A methionine on a short loop between strands marked the binding site on this target, a TfoX N-terminal domain-containing protein from Pseudomonadota. Glycines followed it in the chain, and the surrounding surface mixed hydrophobic side chains with arginines and lysines.

The target sequence was: MAYDEELSDRLQVELEGIMGISEKRMMGGLCFFLDGNMLAGAHRIKSEEPRFMFRVGKDNEAEALGREGAEIVELGGRRMGGLVFVAAEVCDQVALREWISLSMSFVAGLPAKELKG

The starting binder, a nanobody, was: QLQLQESGPGLVKPSETLSLTCTVSGGSVSEAYFAWGWIRQPPGKGLEWIGHIDSDGDTDYNPSLENRVTISVDTSKNQFSLKLSSVTAADTAVYYCARIVDFGFDPPVILVRGQGTLVTVSS

Numbering is sequential along each chain and follows no antibody scheme. Every structure and every verdict on binding came from computation, with nothing measured.

At the outset, that methionine, M27, touched binder A35 and F103 and shared a backbone hydrogen bond with binder Y33. The nanobody's CDR2 met target R25 and G28, while CDR3 reached target residues including R55, L75, R78 and K113. Each design was made from the template, meaning the best sequence up to that point.

The replacement A35D, in CDR1, was expected to reduce affinity. Alanine had rested against target M27, whereas aspartate found no lasting partner, and binder F105 also lost touch with target L83. A charged carboxylate was probably a poor neighbour for the nonpolar methionine side chain. The starting sequence remained the template.

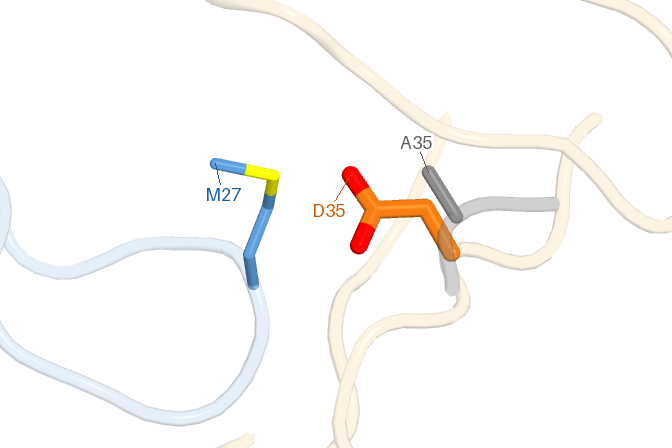
A35D is shown beside target M27, with the old side chain in gray, the new one in orange and the target in blue. Throughout, dashed lines are the polar contacts of just the one model drawn; some don't hold up in repeat predictions, and the text doesn't count them.

V109P, in CDR3, also lowered predicted affinity and was dropped. Valine had lain against target R78, but with proline the nanobody could not be placed reliably. Proline restricts the backbone and removes an amide hydrogen, so it may have distorted this stretch of the loop.

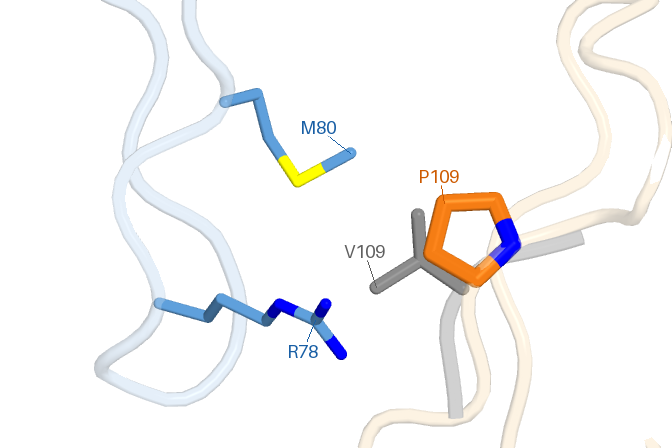
V109P is shown with target R78 and M80.

S55A, in CDR2, was expected to enhance affinity, and it entered the template. Serine had donated a hydrogen bond to the backbone of target G28, which alanine only grazed, and binder F34 lost its contact with target G76. These losses did not explain the gain. One possibility is that the hydroxyl's bond did not repay the cost of taking it out of water.

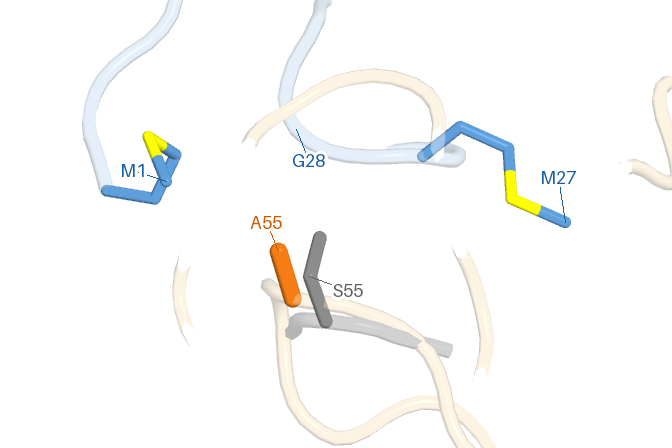
S55A is shown near target M27 and G28.

With F105Y in CDR3, predicted affinity fell, so the template kept phenylalanine. That ring had nestled against target M38, R55 and L83, but tyrosine lay against target K113 instead. The nanobody shifted, and its Y33 and D54 lost their hydrogen bonds to the target's M27 backbone. The added hydroxyl seemed to fit poorly in the ring's largely nonpolar niche.

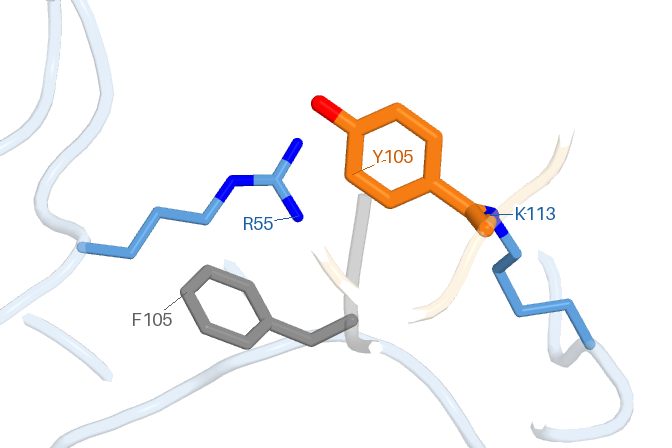
F105Y is shown with target R55 and K113, the old binder laid onto the new pose.

D60N, which removed a negative charge from CDR2, was expected to reduce affinity and was set aside. Neither aspartate nor asparagine held a steady contact with the target. Binder A32, D54 and D56 lost packing against target G28, M27 and R25, respectively, suggesting an indirect effect whose cause was unclear.

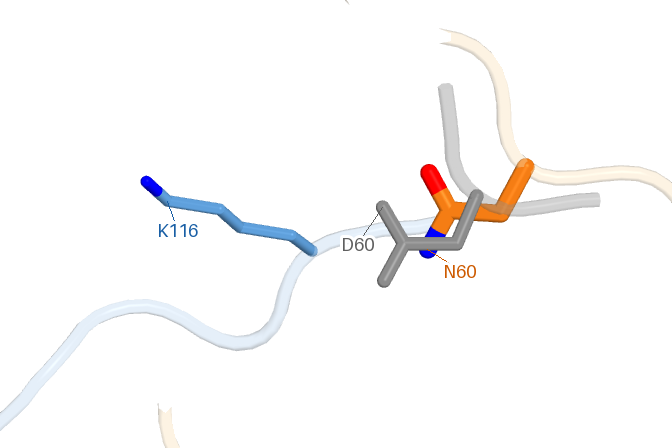
D60N is shown with target K116.

A design combining A35S in CDR1 with G104D and D106G in CDR3 was expected to enhance affinity. Serine gave up alanine's contact with target M27, D104 kept the backbone hydrogen bond to target K113, and position 106 had no regular partner before or after. Elsewhere, binder S30 and A55 gained backbone hydrogen bonds to target R44, and A55 settled against M27, although binder Y33 and D56 lost some packing. No single replacement could be credited, and all three passed into the template.

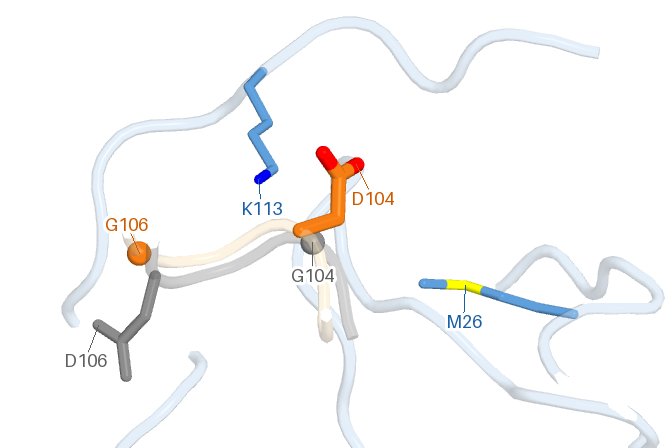
G104D and D106G are shown with target M26 and K113.

Together, D54W in CDR2 and D104W and V109E in CDR3 cut predicted affinity sharply. In the template, D54 had hydrogen-bonded to the target's M27 backbone, D104 to target K113, and V109 had leaned on target R78. The new design gave no trustworthy complex and was discarded. The bulky tryptophans may have crowded the interface, but their effects could not be separated from that of the glutamate.

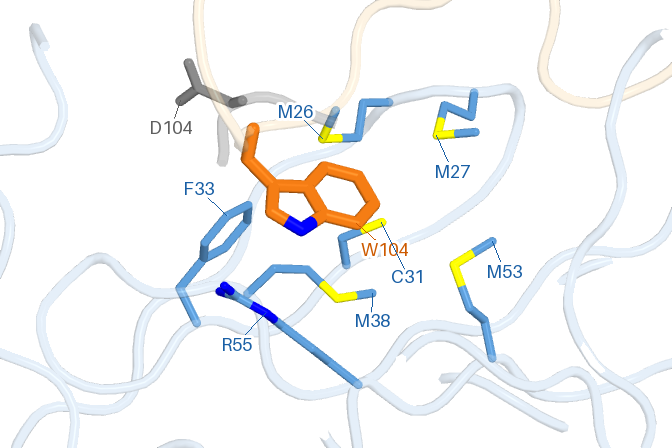
D104W is shown among target residues including M27, F33, M38 and R55.

A55S and D56E in CDR2, joined by V109P, were expected to reduce affinity greatly. Binder D56 had formed salt bridges with target R25 and R44 and hydrogen bonds to the target backbone from M26 to G28. No dependable binding arrangement emerged afterwards. The longer glutamate may have overreached, but serine at 55 and proline at 109 had each already fared worse than the template's residues. None was kept.

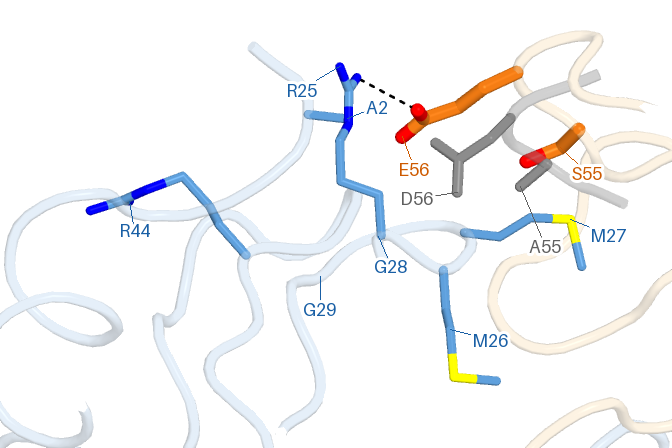
D56E and A55S are shown with target R25, M26, M27, G28 and R44.

A large predicted loss of affinity followed S30G and Y33E in CDR1 with V101I in CDR3, and the template stood. Binder S30 had bonded to target R44, Y33 had covered target H43, L75 and F85, and V101 had touched target L75 and M80. The new contacts were too uncertain to read. Trading an aromatic ring for a charge on a mostly hydrophobic patch was a plausible cause, though not an isolated one.

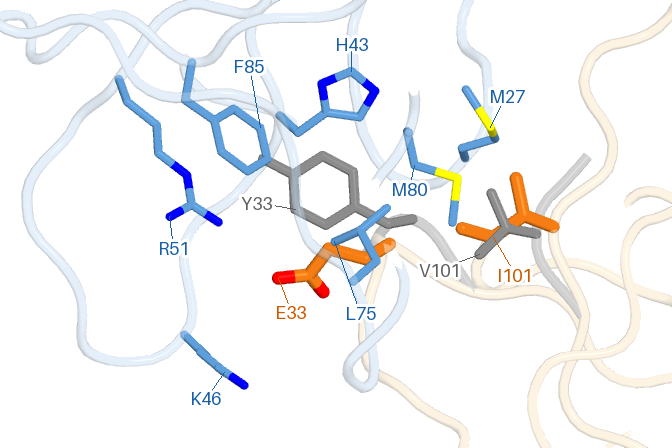
Y33E and V101I are shown with target H43, L75, M80 and F85, the variant laid onto the earlier design's pose.

E31R, a charge reversal in CDR1, was expected to reduce affinity and was not adopted. Glutamate had formed a salt bridge with target K46, whereas arginine made no persistent contact and was probably repelled by that lysine. The nanobody moved, bringing its Y33 off target H43 and onto target R25 and M26.

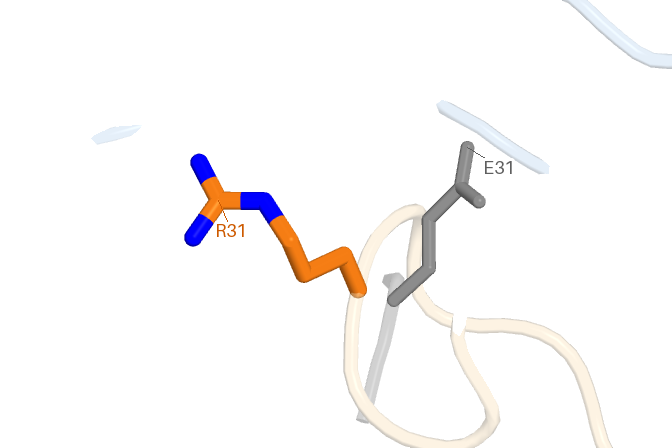
E31R is shown with the old binder laid onto the new pose.

F105G was expected to reduce affinity substantially, leaving the template unchanged. Without the ring, the packing against target M38, R55 and L83 vanished, and glycine merely brushed target K116. Binder S30 and A55 also lost their bonds to target R44. A new salt bridge from binder D58 to target K24 apparently could not make up for the missing ring and a more flexible CDR3.

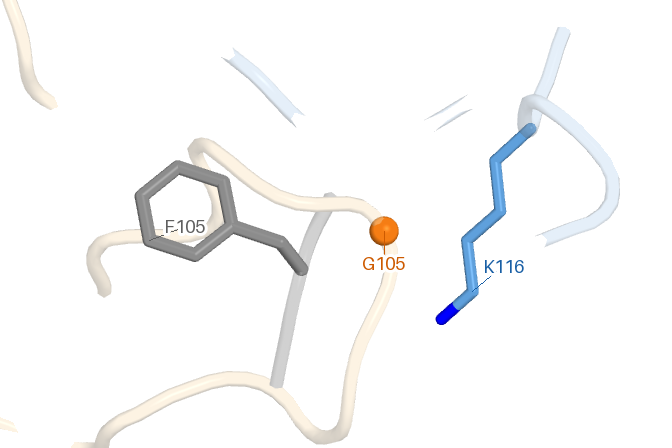
F105G is shown with target K116, the old binder laid onto the new pose.

D102Q, in CDR3, raised predicted affinity, and this design became the template. Aspartate had only skimmed target M26 and M27, and glutamine likewise skimmed M27. The larger changes lay around it: binder Y33 gained packing against target M53, binder F34 against target G76, and binder D104 against target F33. Some contacts disappeared, including the salt bridge between binder D56 and target R44. Removing an unpaired charge beside the methionines may have let the loops settle better.

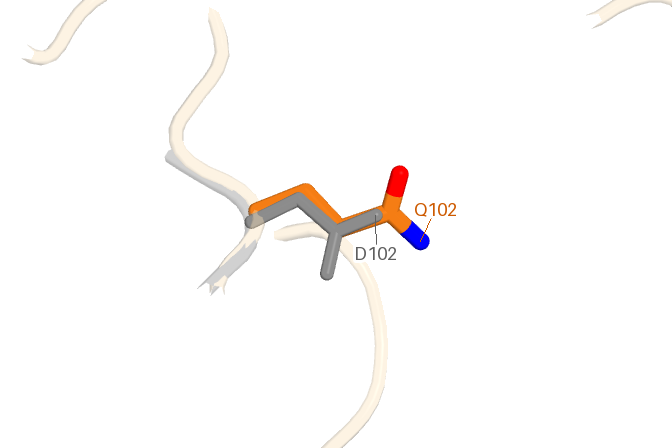
D102Q is shown with no target residue close enough to be drawn.

S30D and A32S in CDR1, with D104P in CDR3, were expected to reduce affinity severely and were rejected. Binder S30 had bonded to target R44, and A32 had touched target G28 and R44. By now D104 lay against target F33 and M38, hydrogen-bonded to the M38 backbone, and held target K113 through both a backbone hydrogen bond and a salt bridge. The modelled complex became unreliable. Proline could not supply that charge, although the CDR1 replacements may have contributed too.

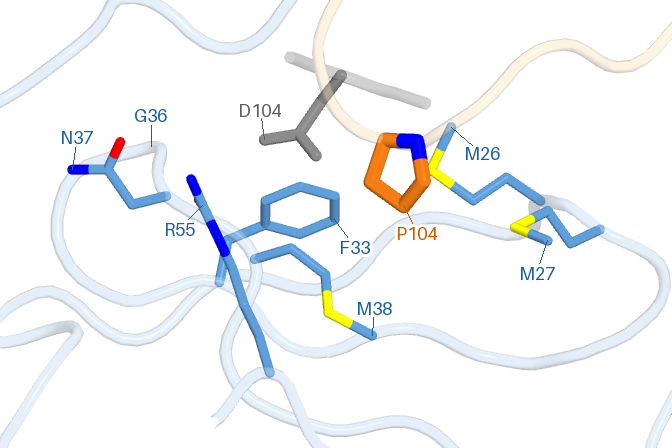
D104P is shown near target F33, G36, N37 and M38.

Y33T alone brought a steep drop in expected affinity, so tyrosine stayed. It had spanned target H43, M53, L75 and F85. Threonine kept the backbone hydrogen bond with target M27 and added a bond to G28, but it lay along target R25 to G28 in a shifted complex, and binder F34 left target L75. Backbone bonding thus seemed insufficient without a large ring to reach the hydrophobic patch.

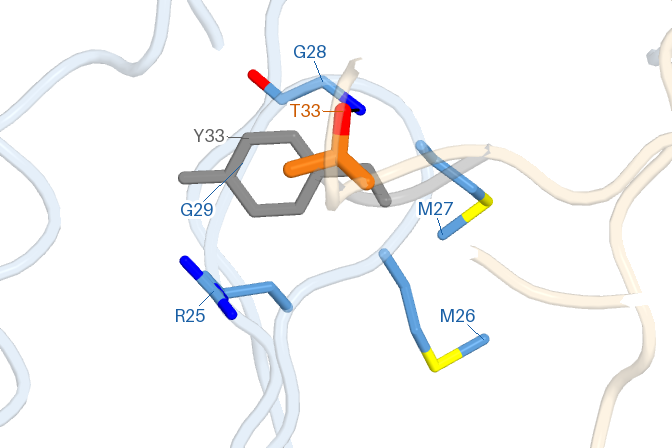
Y33T is shown with target R25 through G29, the old binder laid onto the new pose.

Y33F and F34L in CDR1, combined with D56E, were expected to reduce affinity greatly. In the template, Y33 had covered its patch, F34 had rested on target L75 and G76, and D56 had gripped target R25 and the adjoining backbone. No credible placement was found for the new design, which was dropped. Each replacement preserved the general chemistry, so exact shape or reach probably mattered at one or more of these positions.

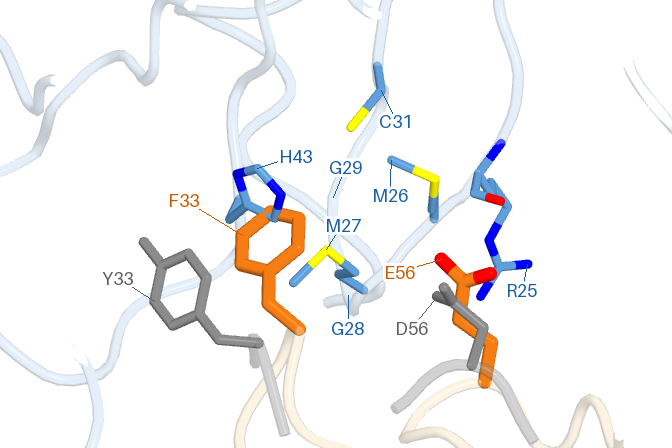
Y33F and D56E are shown with target R25, M27, G28 and H43, the variant laid onto the earlier design's pose.

F105Y, repeated on the current template, lowered predicted affinity by a wide margin and was again left out. Tyrosine abandoned target R55 and L83, hydrogen-bonded to target S22 and G36, and packed against a different surface that included target K24, M26, F33 and K113. As the nanobody moved, the backbone bond between its Y33 and target M27 broke. A residue can evidently gain many neighbours while the interface as a whole suffers.

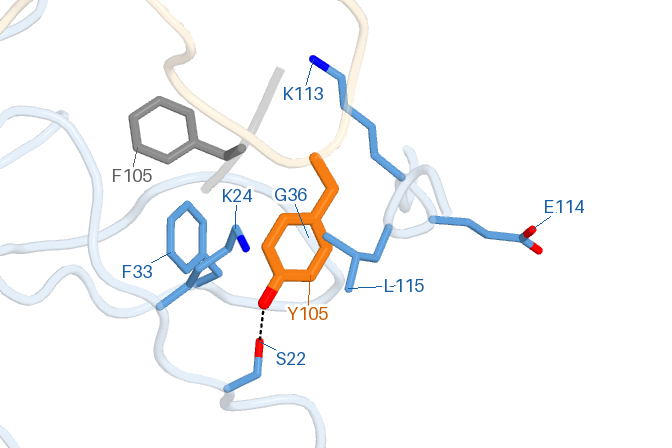
F105Y is shown with target S22, K24, F33, G36 and K113, the old binder laid onto the new pose.

Restoring serine through A55S was expected to reduce affinity, and alanine was retained. Alanine had touched target M27 and bonded through its backbone to target R44. Serine hydrogen-bonded to target G28 and R44, but neighbouring binder D56 lost its bonds to the target's M26 and M27 backbone. In keeping with the earlier S55A result, the hydroxyl appeared to cost more than it contributed.

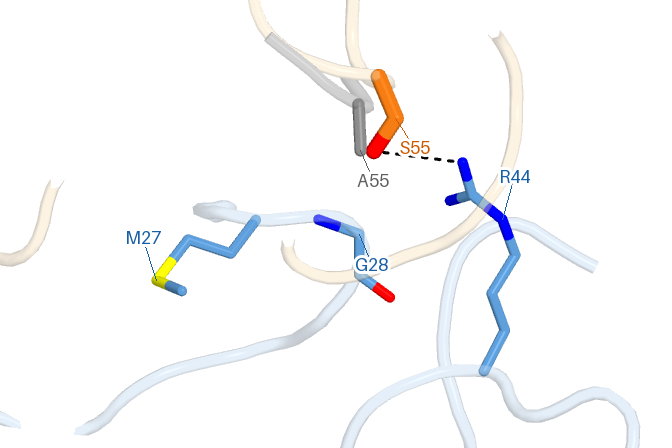
A55S is shown with target M27, G28 and R44.

For L111F, in CDR3, the expected reduction in affinity was large, and the template kept leucine. Leucine had lain against target R78, but with phenylalanine the nanobody's position was uncertain. The wider, rigid ring may not have fitted beside that target loop, though there were no new contacts to confirm this.

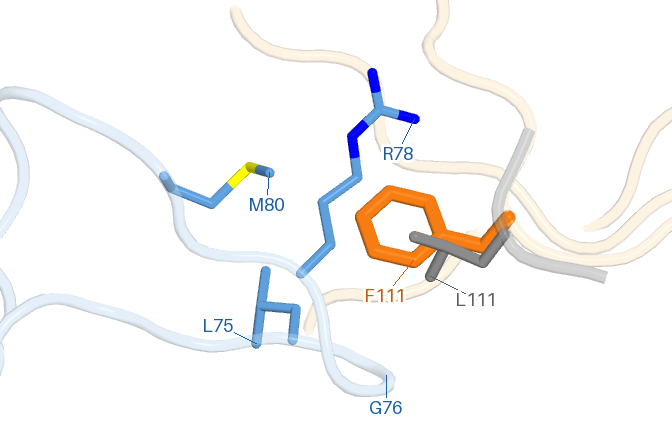
L111F is shown with target L75, G76, R78 and M80.

V109P, made alone on this template, was expected to reduce affinity strongly and was not carried forward. Valine had again been in contact with target R78, and proline again left no reliable complex. The same behaviour in different backgrounds suggested that this part of CDR3 could not accommodate proline's constrained backbone.

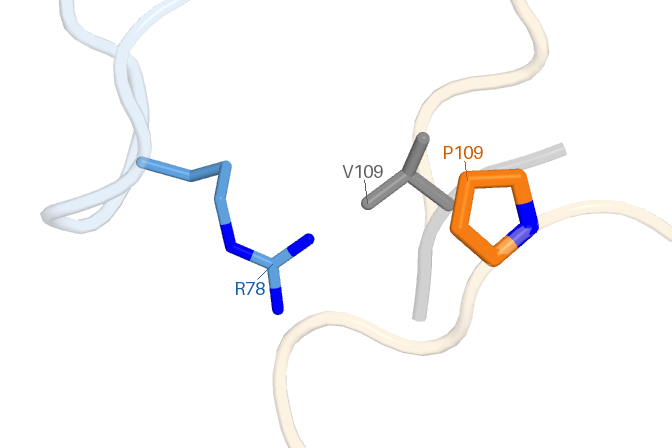
V109P is shown with target R78, the variant laid onto the earlier design's pose.

The best design overall carried A35S, S55A, D102Q, G104D and D106G. Its interface was modelled with confidence, and its predicted affinity was far above that of the starting nanobody.

Its sequence was: QLQLQESGPGLVKPSETLSLTCTVSGGSVSEAYFSWGWIRQPPGKGLEWIGHIDADGDTDYNPSLENRVTISVDTSKNQFSLKLSSVTAADTAVYYCARIVQFDFGPPVILVRGQGTLVTVSS

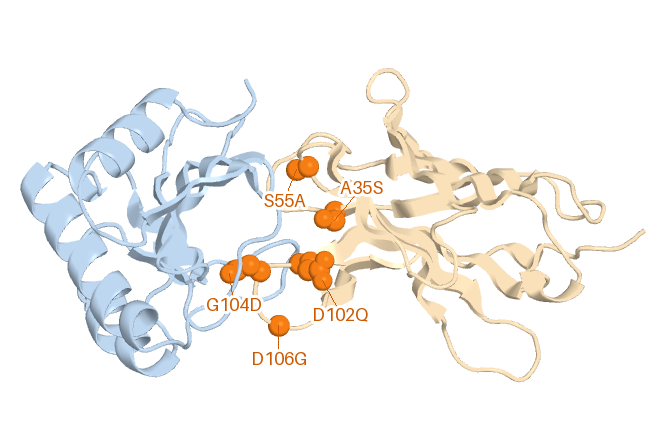
The whole final complex is shown with the target in pale blue, the binder in pale orange and the side chains that differ from the start as orange spheres.

The predictions favored a binder that covered the target's hydrophobic surface with aromatic rings while hydrogen-bonding to the backbone around M27. The clearest preferences were for tyrosine at binder position 33, against target H43, M53, L75 and F85, and phenylalanine at 105, against target R55 and L83. Binder F34, V101 and F103 extended this nonpolar contact, and the aliphatic V109 and L111 lay against target R78.

Acidic side chains appeared to suit places with a basic partner, as binder E31 had in target K46, D56 in R25 and D104 in K113, though only E31 was tested alone. Beside target M27, the predictions preferred alanine to serine at binder position 55, and neutral residues to aspartate at 35 and 102. They disfavored proline at 109, phenylalanine at 111, threonine at 33, tyrosine or glycine at 105, arginine at 31 and asparagine at 60, and they did not reward new contacts that came with a shift of the nanobody out of its established position.